The target was a response regulatory domain-containing protein, and the sequence used here may represent a single domain of it. The binding site lay mostly on helices, with a few loop residues alongside, and mixed acidic side chains with nonpolar and small polar ones.

Target sequence: MSTGNAATLTGSRLPLKVLLIEDSAVIRESLSEALGSTGMLEVTGVAETADDAVRTLENDSFDAVIVDIQLRRGSGMDVLSYLHSKGMLEKLMAIVLTNYALATYRKRCQQLGVQHFFDKSLEFDRVIEVLDEFATGRQA

The binder was a nanobody (VHH), starting from this sequence: QLQLVESGGGLVQAGGSLRLSCTASGSTYYNGWFRQGPGKEREFVAVIFLRFGSTYYVDSVKGRFTISRDNAKNTLYLQMNSLKSEDTAVYYCAAKTYGNLNEMYWGKGTRVTVSS

Modelled complex:
């Protein structure tokens, strides 16, 4: 019974939708695999630039978003400012996952109301744990 | 590879109590119980998260079942009170570990039979 293809952790309930704002294909693949392991989460959107991320958020809905500060074009901080300005940080779980885990960025993200800020090289697993718990709480 | 060993299943009369145990061979952060009744798909029962200490239950067992963990023994428990015939199932321990974020580990299961 080691496969995830027969049932989710909460039965037949639809997985929560995750937007990945990350320009590394390797990191996106790793996150998608780890997040999908319980069947309660699914990466249903990706964006590699700040402008694409904002457009995606304008046109689709998500339960959680994972944001890298350094993007192919633009900054994840611009995406977070957009979410803040629209009152969306009260409606979805926002997680920063970045190699740019500087104290100034942490403070700015806290001021915007970002729920979690993680260093990509040290805290990758914490993202998975937080989202697993989040999904379990929403679907239990 | 993480090993999970369940114990504590058996035959019990309706209204009775039973405590299941699951010992893990290593550290876990997701610790849960699932069950599969006769002719049914496996369903979620309860989970506890190590870092948060938070617990979650399927509605049908809320107030009757309690999940807990003894961190020193790497042992997960499910206290089942006020058992009903619909609780009859094979109960499986499930866990995730930080060492392999892509995989849910499963025990072999322990059978619980609730008789009237």
């Amino acid at each position: 019974m080691s496969t995830g293809n027969a049932a989710t952790l909460t039965g037949s309930r639809l997985p929560l939708k995750v937007l990945l704002i990350e320009d590394s294909a390797v990191i996106r693949e790793s996150l998608s695999e780890a997040l999908g392991s319980t069947g309660m989460l699914e990466v249903t959107g990706v964006a590699e630039t700040a402008d694409d991320a904002v457009r995606t958020l304008e046109n689709d809905s998500f339960d959680a978003v994972i944001v890298d500060i350094q993007l192919r074009r633009g900054s994840g901080m611009d995406v977070l400012s957009y979410l803040h300005s629209k009152g969306m940080l009260e409606k979805l779980m926002a997680i920063v996952l970045t190699n740019y885990a500087l104290a100034t960025y942490r403070k700015r993200c806290q001021q915007l109301g970002v729920q979690h800020f993680f260093d990509k090289s040290l805290e990758f697993d914490r993202v998975i744990e937080v989202l697993d718990e989040f999904a379990t709480g929403r679907q239990a | 590879q993480l090993q999970l060993v369940e114990s504590g299943g058996g035959l019990v009369q309706a209204g009775g109590s039973l405590r299941l145990s699951c010992t893990a061979s290593g550290s876990t952060y997701y610790n849960g119980w699932f069950r599969q009744g006769p002719g049914k798909e496996r369903e979620f029962v309860a989970v506890i998260f190590l870092r948060f200490g938070s617990t979650y239950y399927v509605d049908s067992v809320k107030g009757r079942f309690t999940i807990s963990r003894d961190n020193a023994k790497n042992t997960l428990y499910l206290q089942m009170n006020s058992l009903k015939s619909e609780d009859t199932a094979v109960y499986y321990c499930a866990a995730k570990t930080y060492g392999n974020l892509n995989e849910m580990y499963w025990g072999k299961g322990t059978r619980v039979t609730v008789s009237s």

All complexes described here were computer models, and the binding outcomes were predicted from them rather than measured. Residues are numbered sequentially along each chain, not by an antibody scheme. CDR1, CDR2 and CDR3 are the nanobody's three variable loops.

## Design 1: N102A

The CDR3 mutation N102A gave a predicted gain in binding over the starting design. Binder Asn102 had rested against target Glu33 and formed a hydrogen bond with it. Alanine gave up the bond but stayed in contact.

An exposed hydrogen bond is often worth little, because both partners could bond to water instead. A compact side chain may have fitted here at less cost. N102A was carried forward.

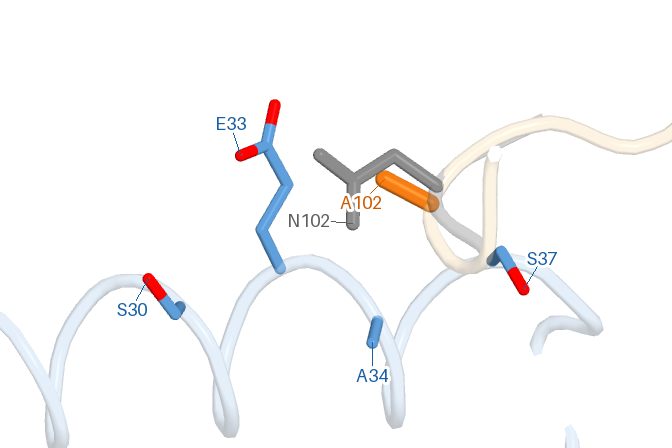
N102A near target Ser30, Glu33, Ala34 and Ser37, with the old side chain in gray, the new one in orange and target residues in blue. Each close-up shows one of several predicted models, with close polar atoms joined by dashes; some don't hold up in repeat predictions, and the text doesn't count them.

## Design 2: S54T and Y98K

Combining S54T in CDR2 with Y98K in CDR3 produced a much poorer predicted binder than Design 1. Binder Ser54 had hydrogen-bonded to target Glu133, while binder Tyr98 had lain against target Asp125 and Glu129, bonding to the latter. The variant could not be placed reliably on the target.

Lysine might seem a natural partner for acidic residues, but it lacks tyrosine's broad ring. Threonine also added a methyl branch at position 54, so either mutation could have been responsible. Neither was kept.

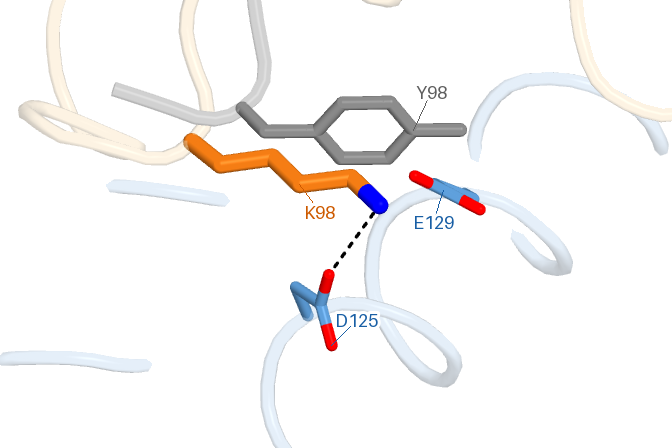
Y98K beside target Asp125 and Glu129.

## Design 3: F52R

F52R, in CDR2, was strongly disfavored by the calculation, and Design 1 remained the best design so far. The ring of binder Phe52 had contacted target Glu129, Val130 and Glu133. With arginine, no dependable binding arrangement emerged.

Glutamate has a nonpolar stem as well as a charged tip. Those stems, together with the valine, may have suited an aromatic neighbor better than a flexible, charged one.

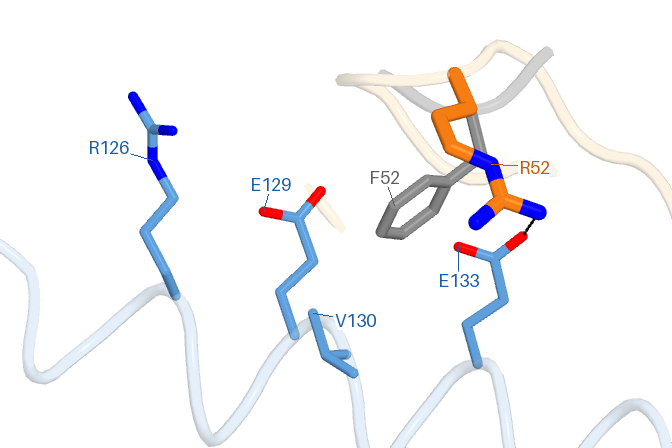
F52R with target Arg126, Glu129, Val130 and Glu133.

## Design 4: V47Y

Placing V47Y in the framework just before CDR2 caused a large predicted loss relative to Design 1. Binder Val47 had only grazed target Thr136, yet the tyrosine variant had no well-defined position on the target.

A light contact does not always mean there is room to grow. The much larger ring may have crowded the interface or disturbed nearby binder side chains. Valine stayed.

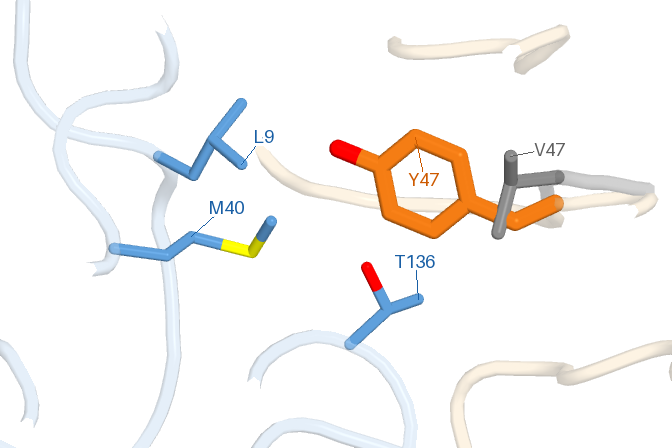
V47Y with target Leu9, Met40 and Thr136.

## Design 5: Y30M, N31M and E103K

With Y30M and N31M in CDR1 and E103K in CDR3, the nanobody was a better predicted binder than Design 1. Binder Tyr30 had brushed target Thr38, Met40 and Thr136, whereas Met30 only just reached target Leu9. Position 31 made no consistent contact in either form, and position 103 stayed marginally in touch with target Ser37. Elsewhere, binder Trp106 gained a contact with target Ala7.

These contacts explained little. Exchanging glutamate for lysine may have improved the overall charge match with the acidic site, but no mutation was tested alone. All three were carried forward.

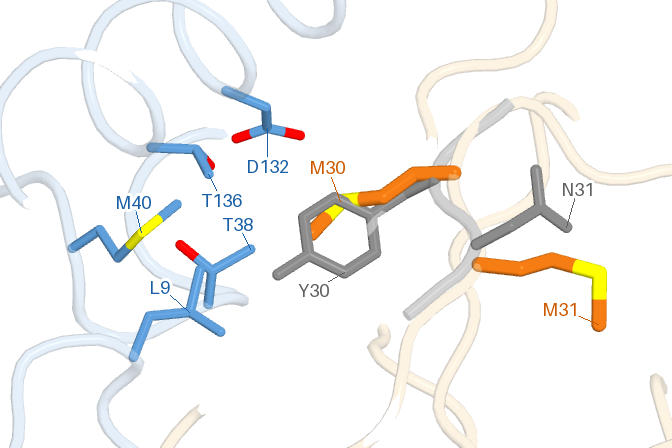
Y30M and N31M with target Leu9, Thr38, Met40, Asp132 and Thr136.

## Design 6: M104K

The design carrying M104K in CDR3 was expected to be a weaker binder than Design 5. Binder Met104 had packed against target Thr38, but lysine found no lasting partner. Binder Phe52 also lost its contacts with target Glu129, Val130 and Glu133.

Methionine can cover a threonine's methyl group without burying a charge, which may explain the preference. The distant losses suggested that the binder had also shifted. Met104 was retained.

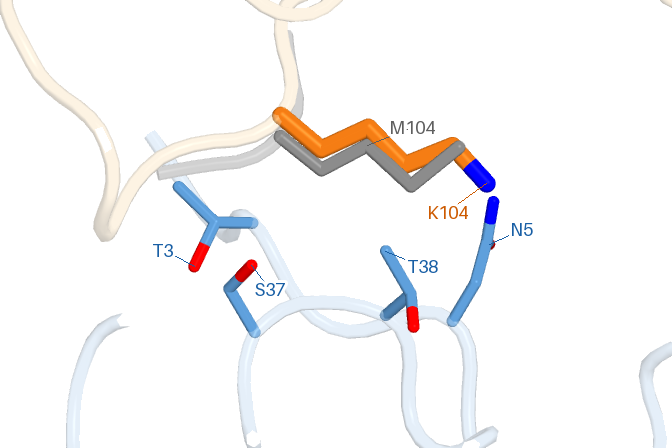
M104K near target Thr3, Asn5, Ser37 and Thr38.

## Design 7: F52N and K96L

Pairing F52N in CDR2 with K96L in CDR3 led to a large predicted loss against Design 5. Binder Lys96 had formed a salt bridge with target Asp132, plus hydrogen bonds to target Ser37 and the backbone of Ala34. Binder Phe52 had covered target Glu129, Val130 and Glu133. The variant yielded no trustworthy complex.

Leucine cannot make lysine's polar bonds, and asparagine offers far less surface than phenylalanine. Either loss could have mattered, and both mutations were dropped.

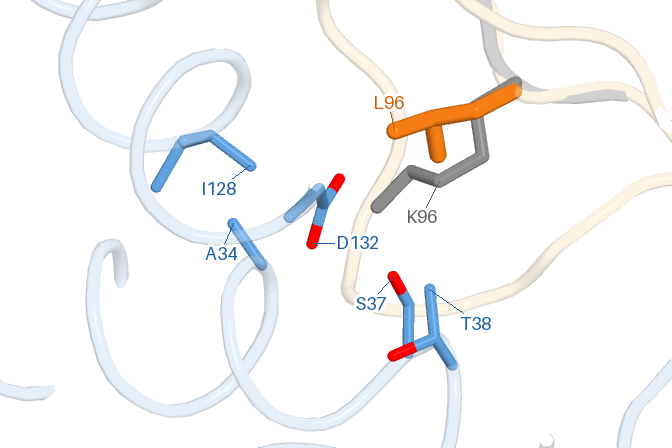
K96L, with the variant laid onto the earlier design's pose, near target Ala34, Ser37, Thr38, Ile128 and Asp132.

## Design 8: L101P

The calculation disfavored the CDR3 mutation L101P relative to Design 5. Binder Leu101 had nestled against target Phe124, Asp125 and Ile128. Proline kept the latter two contacts but no longer reached Phe124. Binder Ala102 picked up target Ala34, while binder Trp106 lost target Ala7.

Leucine's longer reach probably covered this hydrophobic patch better, and proline may also have constrained the loop. The mutation was not kept.

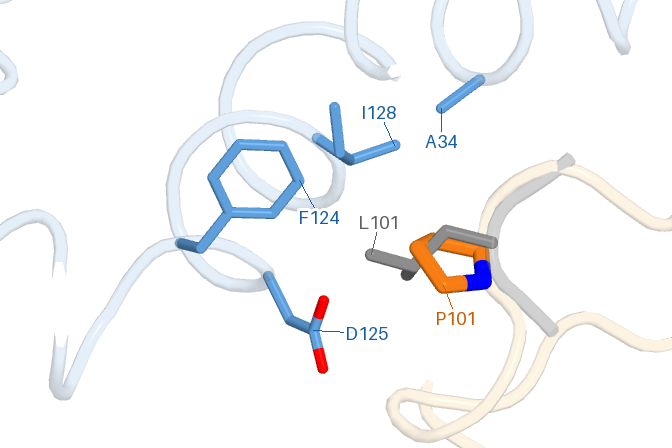
L101P with target Ala34, Phe124, Asp125 and Ile128.

## Design 9: L101P and A102G

Together, L101P and A102G made a far poorer predicted binder than Design 5. Binder Pro101 again missed target Phe124. Binder Gly102 lost alanine's contact with target Glu33 and merely skimmed Ala34 and Ser37, while binder Phe52 came away from target Glu129, Val130 and Glu133.

Because L101P alone had cost less, glycine appeared to add to the damage, at least beside proline. Removing the methyl group may have both reduced packing and loosened CDR3. Design 5 remained the best design so far.

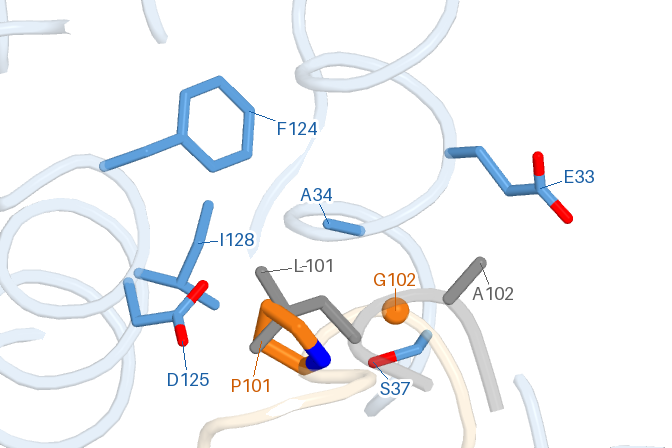
L101P and A102G with target Glu33, Ala34, Ser37, Phe124, Asp125 and Ile128.

## Design 10: F49H, Y56W and Y98W

Three ring exchanges, F49H and Y56W in the CDR2 region and Y98W in CDR3, were heavily disfavored by the calculation compared with Design 5. Binder Phe49 had sat against target Asp132, Glu133 and Thr136. Binder Tyr56 had hydrogen-bonded to target Glu133 and stretched across Thr136, Gly137 and Ala140, while binder Tyr98 had engaged target Asp125 and Glu129. The variant's placement was too uncertain to assign contacts.

Histidine is smaller and more polar than phenylalanine, and tryptophan is bulkier than tyrosine and lacks its hydroxyl. Aromatic character alone seemed insufficient at one or more of these positions. None of the mutations was kept.

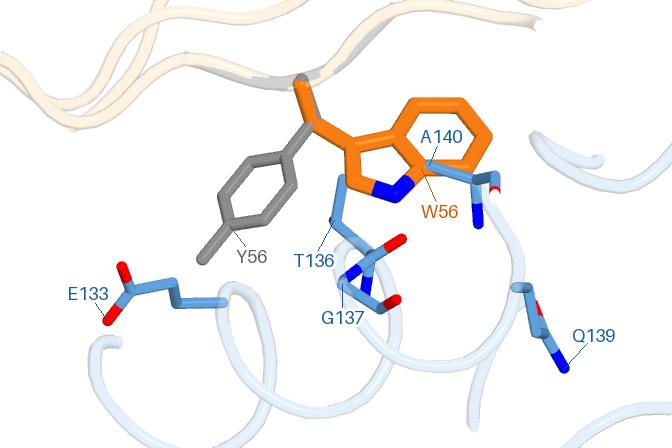
Y56W, with the variant laid onto the earlier design's pose, beside target Glu133, Thr136, Gly137, Gln139 and Ala140.

## Design 11: A102R

A102R in CDR3 brought a predicted loss relative to Design 5. Arginine preserved the contact with target Glu33 and added a salt bridge to it. However, binder Arg51 lost its packing against target Glu129, and binder Phe52 lost target Glu129 and Val130.

Accommodating the long side chain may have displaced CDR2, costing more than an exposed salt bridge returned. As in Design 1, a polar bond to Glu33 did not make a residue preferable to alanine, which stayed.

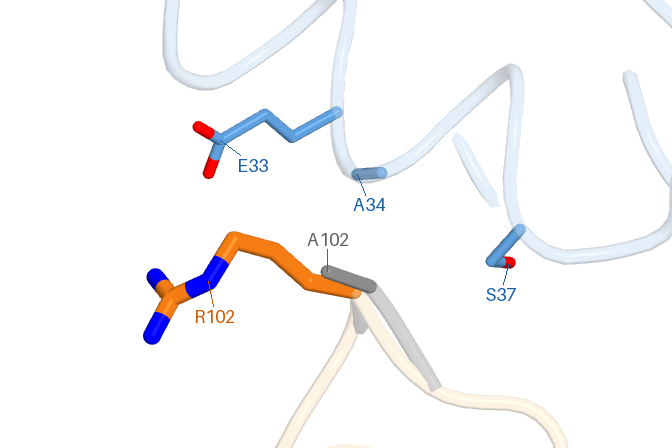
A102R beside target Glu33, Ala34 and Ser37.

## Design 12: F52Y

With F52Y in CDR2, the nanobody was expected to be a stronger binder than Design 5. Binder Phe52 had touched target Glu129, Val130 and Glu133, but Tyr52 made no persistent target contact. Binder Arg51 also stopped packing against target Glu129.

The contacts did not explain this result. One possibility is that a ring here supported the loop's shape in a way arginine had not, with tyrosine better tolerating exposure to water. F52Y was carried forward.

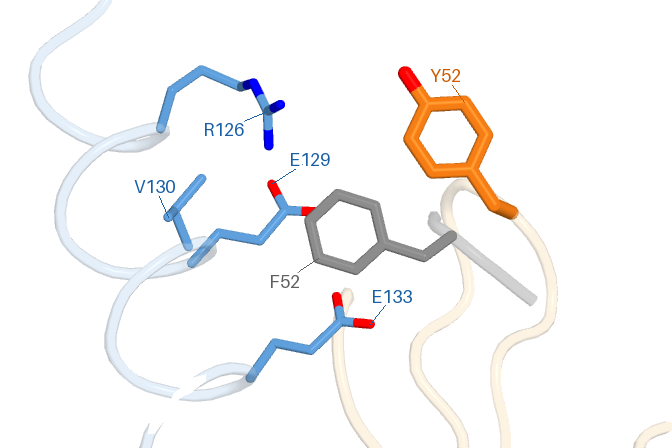
F52Y with target Arg126, Glu129, Val130 and Glu133.

## Design 13: V47T and S54H

V47T in the framework and S54H in CDR2 were jointly favored by the calculation over Design 12. Binder Thr47 rested on target Thr136, as Val47 had in that design, and binder His54 preserved serine's hydrogen bond to target Glu133.

Unlike the tyrosine tried earlier, threonine retains valine's size and branching while adding polarity. Histidine may have offered better bonding geometry than serine. Their contributions could not be separated, and both were carried forward.

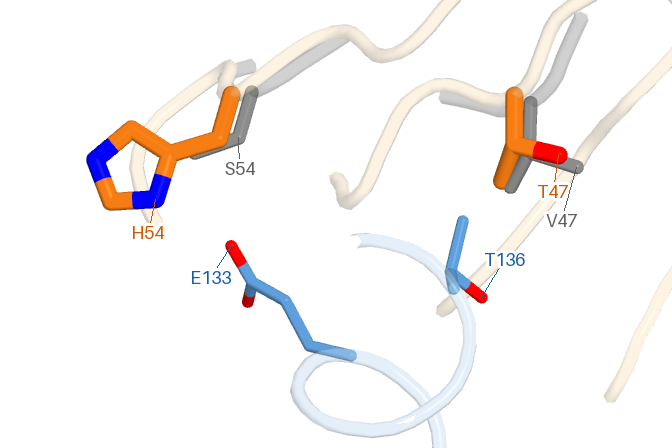
S54H and V47T with target Glu133 and Thr136.

## Design 14: M30L and A102P

Introducing M30L in CDR1 and A102P in CDR3 resulted in a large predicted loss against Design 13. Binder Met30 had lightly touched target Met40, Asp132 and Thr136, and leucine grazed only Asp132. Binder Pro102 contacted target Asp125 in place of alanine's partner, Glu33.

Binder Lys96 gained bonds to target Ala34 and Asp132, and the backbone of binder Gly99 bonded to target Asp125. Meanwhile, binder Thr47 and Tyr98 lost their packing against target Thr136 and Glu129, respectively, and the backbone of binder Leu101 lost its hydrogen bond to target Ser37. Proline may have reshaped CDR3, although a role for M30L could not be excluded. Both were discarded.

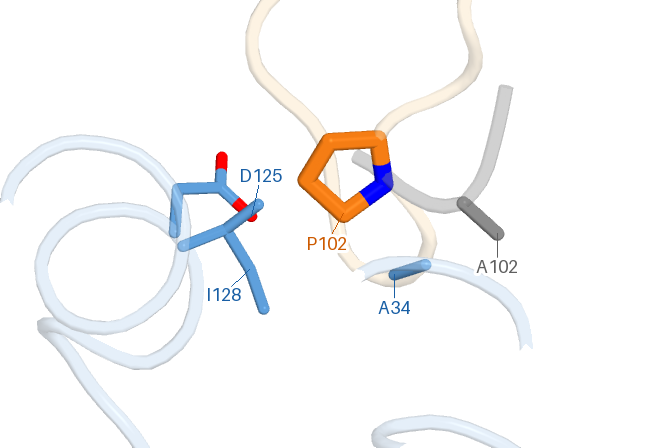
A102P, with the old binder laid onto the new pose, near target Ala34, Asp125 and Ile128.

## Design 15: T47Q, F49Y and Y56F

The combination of T47Q, F49Y and Y56F, in and around CDR2, was a much poorer predicted binder than Design 13. All three original side chains had met at target Thr136, with binder Phe49 also covering target Asp132 and Glu133, and binder Tyr56 bonding to Glu133. No convincing complex was obtained for the variant.

The mutations lengthened one side chain, added a hydroxyl to a packed ring and removed a hydrogen-bonding hydroxyl from another. Any of these could have upset a closely fitted cluster, and none was kept.

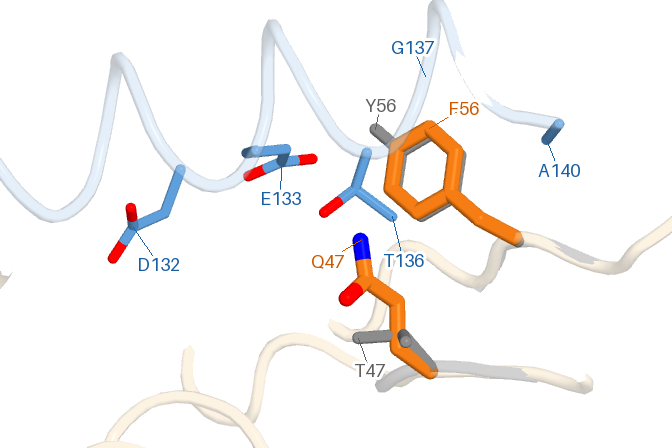
Y56F and T47Q, with the variant laid onto the earlier design's pose, near target Asp132, Glu133, Thr136, Gly137 and Ala140.

## Design 16: Y29R, F49S and K96V

Carrying Y29R, F49S and K96V, one in each CDR, this design was expected to be a far weaker binder than Design 13. Binder Tyr29 had leaned on target Glu129 and hydrogen-bonded to Asp132. Binder Phe49 had covered target Asp132, Glu133 and Thr136, and binder Lys96 had bonded to target Ser37 while touching Thr38. Where the variant would sit remained unresolved.

Removing two rings and lysine's amino group probably took away more than a new arginine could supply, though the individual costs were unknown. These mutations were dropped.

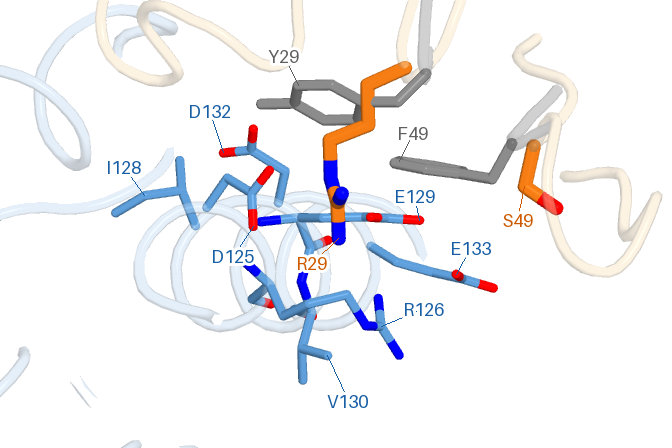
Y29R and F49S, with the variant laid onto the earlier design's pose, near target residues including Glu129, Asp132 and Glu133.

## The final design

Design 13 was the best overall and a far better predicted binder than the starting design. It carried Y30M, N31M, V47T, F52Y, S54H, N102A and E103K, and its interface was modeled with confidence.

Final sequence: QLQLVESGGGLVQAGGSLRLSCTASGSTYMMGWFRQGPGKEREFVATIFLRYGHTYYVDSVKGRFTISRDNAKNTLYLQMNSLKSEDTAVYYCAAKTYGNLAKMYWGKGTRVTVSS

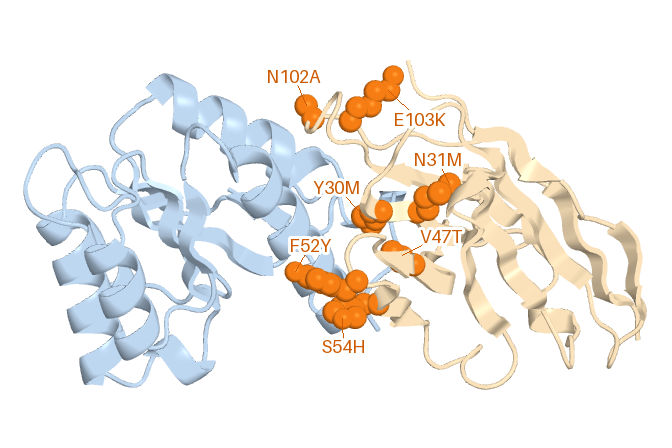
The final complex, with the target in pale blue, the binder in pale orange and side chains that differ from the start as orange spheres.

## What the predictions favored

The predictions favored a binder that laid aromatic side chains along the target's acidic helix. Binder Tyr29, Tyr56 and Tyr98 combined packing with hydrogen bonds to target Asp132, Glu133 and Glu129, respectively, while binder Phe49 covered target Asp132, Glu133 and Thr136. Polar support came from binder Arg51, His54 and Lys96, which paired with target Glu129, Glu133 and Ser37. The evidence for these roles came from contacts and combined mutations, so their individual importance remained uncertain.

Single mutations gave clearer preferences. The calculation favored leucine at binder position 101 against target Phe124 and Ile128, methionine at 104 against target Thr38, and alanine at 102 beside target Glu33. Position 52 did best with an aromatic ring, especially tyrosine, even without a lasting contact. Position 47 suited a small branched residue, either valine or, alongside His54, threonine.

The predictions argued against a bulky ring at 47, proline at 101, and the combinations that put glycine or proline at 102. They also argued against adding positive charge simply because the site was acidic. Lysine was accepted at the peripheral position 103 as part of a group, but every design that replaced a packing side chain with lysine or arginine was a poorer predicted binder.